Student: The target is a nucleotidyltransferase family protein from Brevundimonas: MAATLTRPLLRDQALTRLRDLESRLRQMGIVSLFLFGSTARDEAGPDSDVDLFGDLDPERHFGFAYFGLSGEIGDLIGQKVDFMSRESLHPMLKDRIIASGVRVF

The starting antibody Fv is: VH: QVQLQQPGADLVRPGVSVKLSCKASGYTSTFRSMNWVKQRPGQGLEWIGMIYPSGSNIRLSQKFKDKATLTVDKSSSTAYMQLSSPTSEDSAVYYCARLDILLVVLLYWGQGTLVTVSA VL: DIVLTQSPASLTVSLGQRATISCRASKSLLKSTNNLMEWYQQKPGQPPKLLIYRASRLASGIPARFSGSGSRTDFTLTINPVEADDVATYYCQQSKEAPVTFGGGTKLEIK

This is the structural model for those sequences.
């Protein structure tokens, strides 16, 4: 099977798809969502993930299921996604990532 | 309302790989991940791993990294687990179980497939 | 990996009495304000059936004579009063971290 290269999303395309899913993503327990990284800068290459961070509903307790959120969001938008909760951002990078975030909702 | 169908039994010769299936029906919009759990006769439960519908988002228990391979066929709503190089220690019931994202628990379980690895 | 230790391994009670099953975790299961612990009932030839989630929340369709309590590392499943239909093996499970782990089980019998 030949590798299928997915065209990178432009920033506004990613924002549009994610915003259209706000209700669904909130049902999954995501209460805020931000786009960052190469997609947010319109610099995404063919192999780039759509980088997201957000806050999770404190009354939802994902536990081990947290590690599946990237795949679920990716399935919904048709792109490979790297989602991290705000708490999970690497301490040395956290402030830069938060400052560069483009709010989705 | 979600139903997970698994074959009841599979007799396997040692060393011959076996592929177990778990077909989902009864549609739910809340969850798509499939989890696999092993239970040896008279013993407890062991989580093997989970797979999402994309087929590329897989998490395996370290104990099973060289034993189990998880795949999905989205068109048939069927998840698969392949056991490589079966030994008698692999004789067990294997359950598929679906995570409910609203409750965040393994809520829906298949009836299990009894795998017997002949001596 | 988080180890769950159940006790007792087996328990025999009379109908109408209270059964108490203990589960101890090797690491706190508390995340924020909730304990990520589940209890399952399993009868021979059947898959596990969810009884309790988040340590103390009763699953849909489960009779109120089942209850869960405890926090952090020490948890209890209580069945009161015990009925004939409760003959089964009971498992605790933590859902805080991968790999998901289960207790060794407690077999309940009726005298």
């Amino acid at each position: 099977m030949a590798a299928t290269l997915t065209r990178p999303l432009l920033r506004d395309q990613a924002l549009t798809r994610l915003r259209d899913l706000e209700s669904r993503l909130r049902q999954m327990g995501i209460v805020s969502l931000f786009l960052f990284g190469s997609t947010a800068r319109d610099e995404a290459g063919p192999d780039s993930d759509v980088d997201l961070f957000g806050d999770l509903d404190p009354e939802r307790h994902f536990g081990f299921a947290y590690f599946g959120l990237s795949g679920e969001i990716g399935d919904l938008i048709g792109q490979k996604v790297d989602f991290m909760s705000r708490e999970s951002l690497h301490p040395m990078l956290k402030d830069r990532i938060i400052a560069s975030g483009v709010r989705v909702f | 309302q979600v139903q997970l169908q698994q074959p009841g039994a599979d007799l396997v010769r040692p060393g011959v790989s076996v592929k177990l299936s778990c077909k989902a029906s009864g549609y739910t919009s809340t969850f798509r991940s499939m989890n696999w759990v092993k239970q040896r006769p008279g013993q407890g439960l062991e989580w093997i791993g989970m797979i999402y519908p994309s087929g590329s988002n897989i998490r395996l228990s370290q104990k099973f990294k060289d034993k189990a391979t998880l795949t999905v066929d989205k068109s048939s709503s069927t998840a698969y687990m392949q056991l490589s190089s079966p030994t008698s220690e692999d004789s067990a019931v294997y359950y598929c179980a679906r995570l409910d994202i609203l409750l965040v628990v393994l809520l829906y379980w298949g009836q299990g497939t009894l795998v017997t690895v002949s001596a | 990996d988080i180890v769950l230790t159940q006790s007792p391994a087996s328990l025999t009670v009379s109908l109408g009495q209270r059964a108490t099953i203990s589960c101890r975790a090797s690491k706190s299961l508390l995340k924020s304000t909730n304990n990520l612990m589940e209890w399952y009932q399993q009868k021979p030839g059947q898959p596990p059936k969810l009884l309790i989630y988040r340590a103390s929340r009763l699953a849909s369709g489960i009779p109120a004579r089942f209850s869960g309590s405890g926090s952090r590392t020490d948890f209890t499943l209580t069945i009161n009063p015990v009925e004939a239909d409760d003959v089964a093996t009971y498992y605790c499970q933590q859902s805080k971290e991968a790999p998901v782990t289960f207790g060794g089980g407690t077999k309940l019998e009726i005298k």

Where do they meet?

Tutor: Mainly along the target helix that begins at G63, and the loop before it. HC CDR2 lies against target G68, G71, E72 and D75, both CDR3 loops pack on target F64, and LC CDR1 meets target H61. HC and LC denote the heavy and light chains, each numbered sequentially. All structures and effects here come from comparing computed models, not from measurement.

Student: HC P53 grazes target D75, and LC K31 grazes target H61. Is the predicted effect of HC P53N/LC K31S on affinity positive, negative, or null?

Tutor: Null. Neither new residue keeps a steady contact, and apparently little is lost. The starting design remains the template for further substitutions.

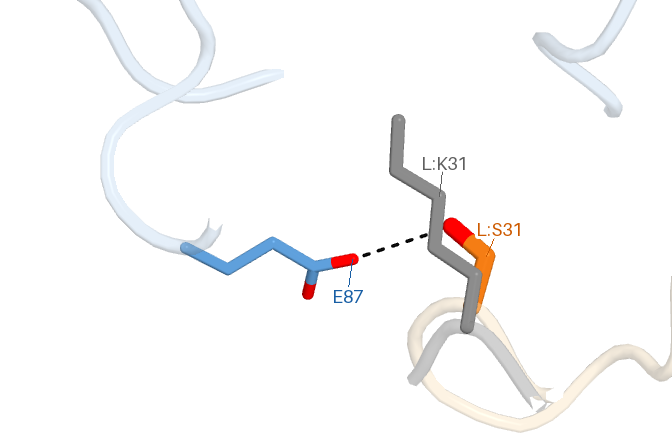
LC K31S near target E87, with the old binder laid onto the new pose; the old side chain is gray, the new one orange and the target blue. Here and below, any dashes link polar atoms that lie close in one sampled model; the text follows the consensus of the predictions, so the two can differ.

Student: HC V104, in CDR3, packs against target F62. Is predicted binding diminished in the V104D variant?

Tutor: No, it is enhanced, and this becomes the template. The aspartate packs on target H61, G63 and F64 and hydrogen-bonds to the backbone of G63, F64 and A65. A helix's first turn has unpaired NH groups, so the carboxylate probably caps it. The pose also shifts, trading some contacts for hydrogen bonds from HC S56 to target D75, LC K31 to the target F62 backbone, and LC R54 to target H61.

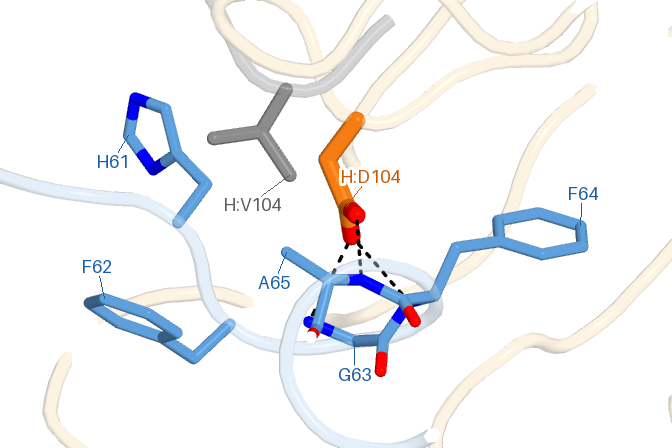
HC V104D with target residues H61 through A65.

Student: LC V100, in CDR3, rests on target F64. Rate V100W in the model: helps, hurts, or neutral?

Tutor: It hurts badly. No reliable pose emerges, so there are no new contacts to read. The indole may simply be too large for the space beside target F64.

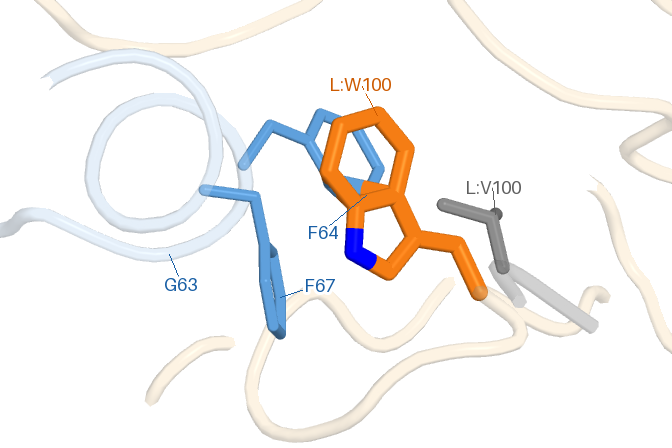
LC V100W with target G63, F64 and F67.

Student: In the template, HC I101 of CDR3 packs on target A65. What is the expected effect of I101V on affinity?

Tutor: Essentially null. The shorter valine has no steady contact, and LC N34 loses its hydrogen bond to target H61. Neither interaction seems essential. The template stays.

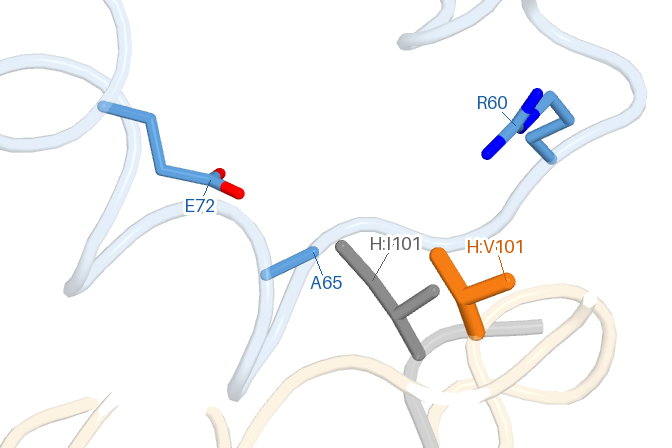
HC I101V with target R60, A65 and E72.

Student: And if that isoleucine against target A65 becomes leucine, in HC I101L, is modelled binding diminished?

Tutor: No, it is about the same, so isoleucine stays. Leucine also lets go of the target, while HC D104 picks up packing on target A65 and HC R32 comes near the like-charged target R60. Packing from this position appears dispensable.

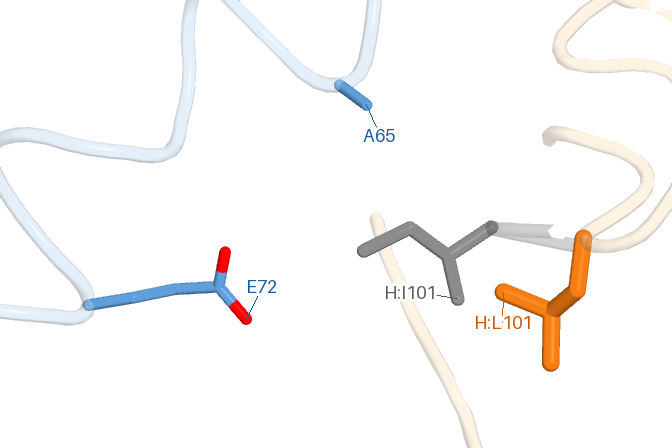
HC I101L with target A65 and E72.

Student: LC S95, in CDR3, sits against target G63 and F64. How does S95Y rate in the predictions?

Tutor: It hurts. Tyrosine keeps those contacts and both packs on and hydrogen-bonds to target H61, while LC N34 loses its bond to that histidine. The contacts don't readily explain the decline, though a large ring might crowd the start of the helix.

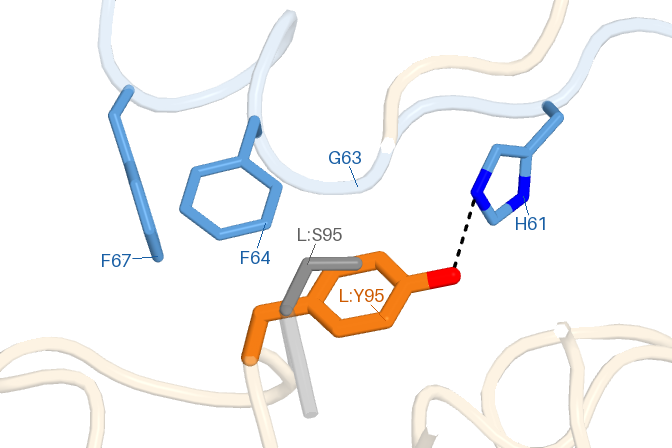
LC S95Y with target H61, G63, F64 and F67.

Student: HC R32, in CDR1, forms a salt bridge with target E72, and HC D104 bonds to the helix's first turn. Is HC R32Y/D104N positive, negative, or null for computed affinity?

Tutor: Negative. Tyrosine makes no steady contact, and asparagine leaves the helix for the backbone of target H61. LC K31 also loses its bond to target F62. New contacts from HC M50 and Y52 apparently don't compensate, but this variant cannot divide the blame between the substitutions.

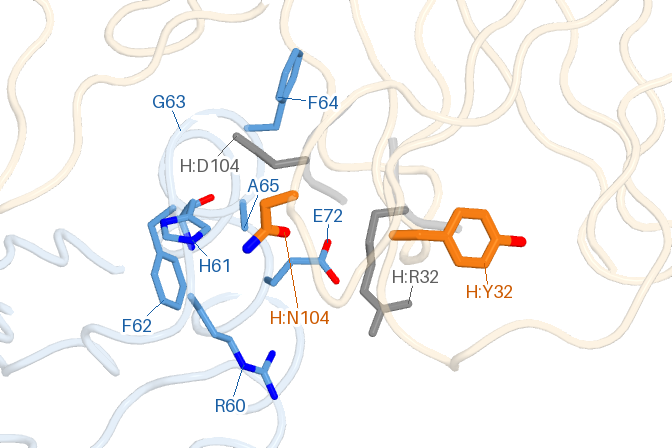
HC R32Y/D104N with target R60 through A65 and E72.

Student: HC D104G removes the side chain facing the backbone of target G63 to A65. Is predicted binding diminished?

Tutor: Yes. Glycine only brushes target H61, F64 and A65, and hydrogen bonds from HC S56, HC N57 and LC K31 vanish too. That suggests the aspartate helps hold the whole pose.

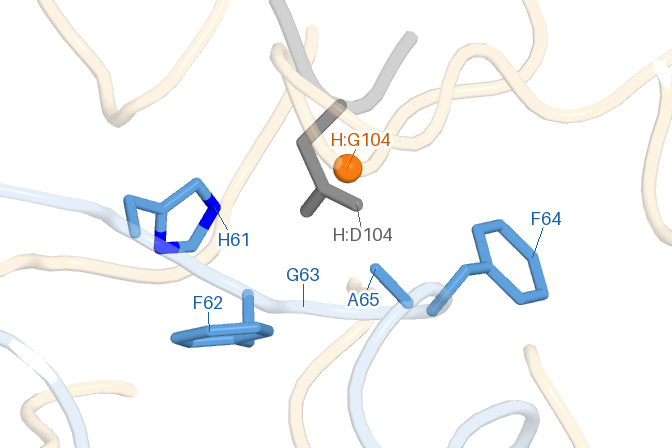
HC D104G with target H61 through A65.

Student: HC R59, in CDR2, hydrogen-bonds to the backbone of target F67, and LC K31 to that of target F62. Does HC R59P/LC K31Q help or hurt in the model?

Tutor: Neither, so the template stands. Glutamine keeps the backbone bond and adds packing on target F62, while proline packs on target F67. HC S56 loses its bond to target D75, and HC N57 its hold on target G68 and G71. Gains and losses may cancel.

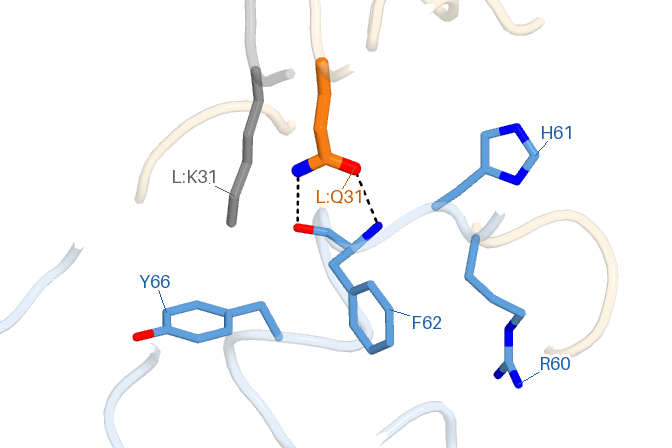
LC K31Q with target R60, H61, F62 and Y66.

Student: HC N57, in CDR2, bonds to the backbone of target G68 and packs on target G71. What is the expected effect of N57D on affinity?

Tutor: Negative. Aspartate makes only glancing contact, and the bond from HC S56 to target D75 goes. The previous variant tolerates similar losses, so charge may matter here. A carboxylate cannot donate a hydrogen bond to a backbone carbonyl, and target E72 and D75 would likely repel it.

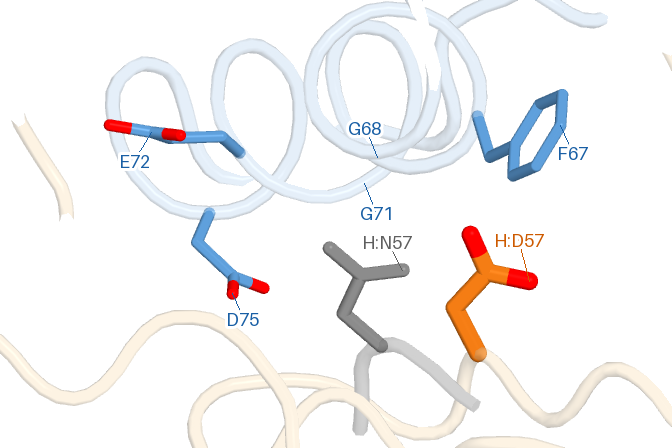
HC N57D with target F67, G68, G71, E72 and D75.

Student: HC L99, in CDR3, packs on target F64. Is computed binding diminished with L99Y?

Tutor: Yes, severely, and the model finds no convincing pose. Either the ring or its hydroxyl could be the trouble.

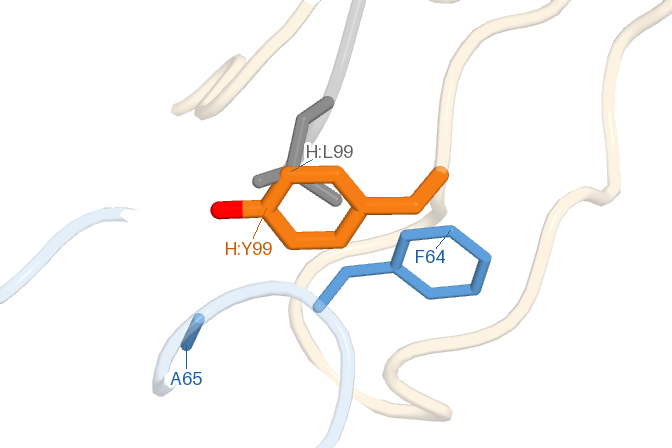
HC L99Y with target F64 and A65.

Student: Then rate HC L99F, which replaces the same leucine on target F64 with a ring lacking the hydroxyl.

Tutor: It is predicted to hurt badly too, again without a settled pose. So the hydroxyl cannot be the whole problem. More likely, a rigid ring doesn't fit where leucine does.

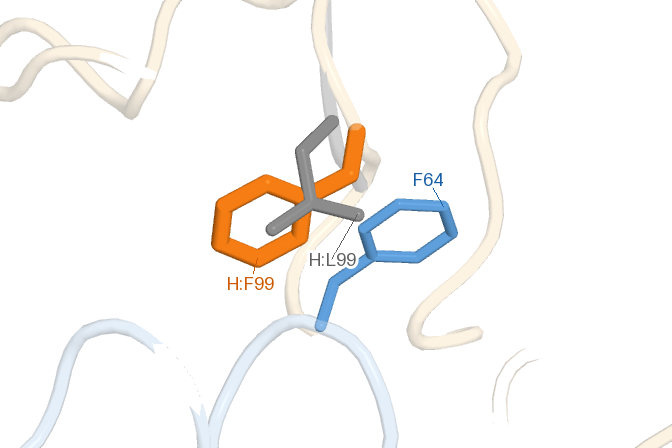
HC L99F with target F64.

Student: HC F31, in CDR1, has no steady target contact, and HC I101 packs on target A65. Is HC F31W/I101A positive, negative, or null for predicted affinity?

Tutor: Positive, and both substitutions enter the template. Neither new residue touches the target steadily, so contacts don't explain the gain. Loop shape might, but neither substitution can be credited alone.

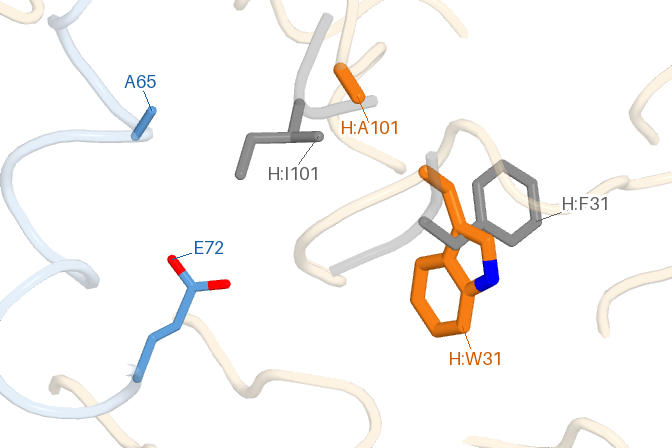
HC F31W/I101A with target A65 and E72.

Student: In this template, HC D104 still bonds to the backbone of target G63 to A65. Is modelled binding diminished by D104N alone?

Tutor: Yes, diminished. Asparagine packs on target A65 but moves its hydrogen bonding to target H61, and LC K31 and R54 lose their bonds to the target loop. Since the two side chains are nearly the same size, the negative charge is probably what suits the helix end.

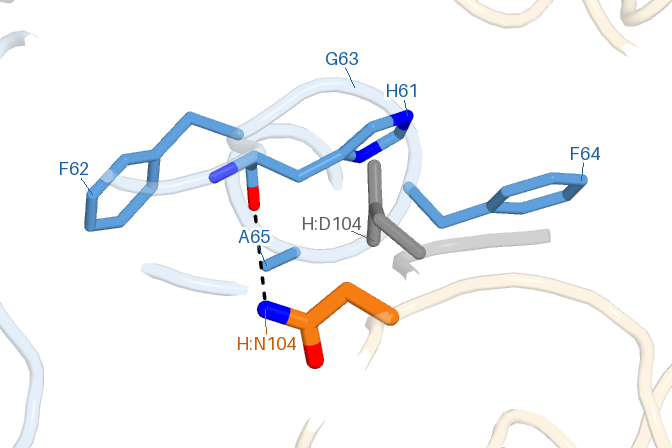
HC D104N with target H61 through A65.

Student: HC R32 pairs with target E72. Rate R32K in the predictions: helps, hurts, or neutral?

Tutor: It helps, and is carried forward. Lysine keeps the salt bridge. Its slimmer side chain may fit more easily, but the contacts show no clear reason for the gain.

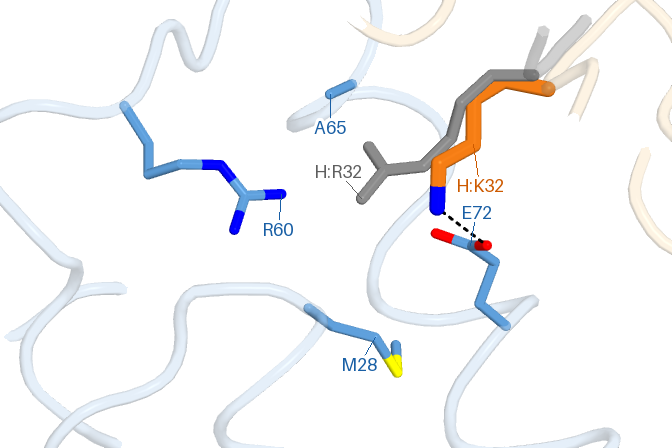
HC R32K with target M28, R60, A65 and E72.

Student: Which design comes out best overall?

Tutor: The one carrying HC F31W/R32K/I101A/V104D, with LC unchanged. It is predicted to bind far better than the start, with moderate confidence in the modelled interface.

Its sequence is: VH: QVQLQQPGADLVRPGVSVKLSCKASGYTSTWKSMNWVKQRPGQGLEWIGMIYPSGSNIRLSQKFKDKATLTVDKSSSTAYMQLSSPTSEDSAVYYCARLDALLDVLLYWGQGTLVTVSA VL: DIVLTQSPASLTVSLGQRATISCRASKSLLKSTNNLMEWYQQKPGQPPKLLIYRASRLASGIPARFSGSGSRTDFTLTINPVEADDVATYYCQQSKEAPVTFGGGTKLEIK

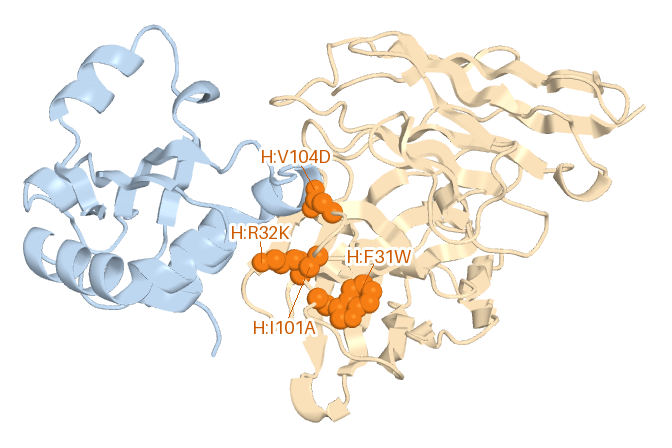
The whole final complex, with the target pale blue, the binder pale orange and side chains that differ from the start as orange spheres.

Student: So what does this target want from a binder?

Tutor: Above all, the predictions favor aspartate at HC 104, facing the backbone of target G63 to A65; valine, glycine and asparagine all do worse. Around target F64 they favor aliphatic residues at HC 99 and LC 100 and a small serine at LC 95, and disfavor the aromatic replacements tried there.

Along the helix, they favor a positive charge at HC 32 for target E72, preferably lysine, and neutral hydrogen bonders in CDR2: HC S54 and S56 for target D75, and HC N57 for the target G68 backbone, where aspartate is best avoided. Polar LC K31, N34 and R54 hold the target loop at H61 and F62. HC 101 needs no target contact, and the best model pairs alanine there with tryptophan at HC 31.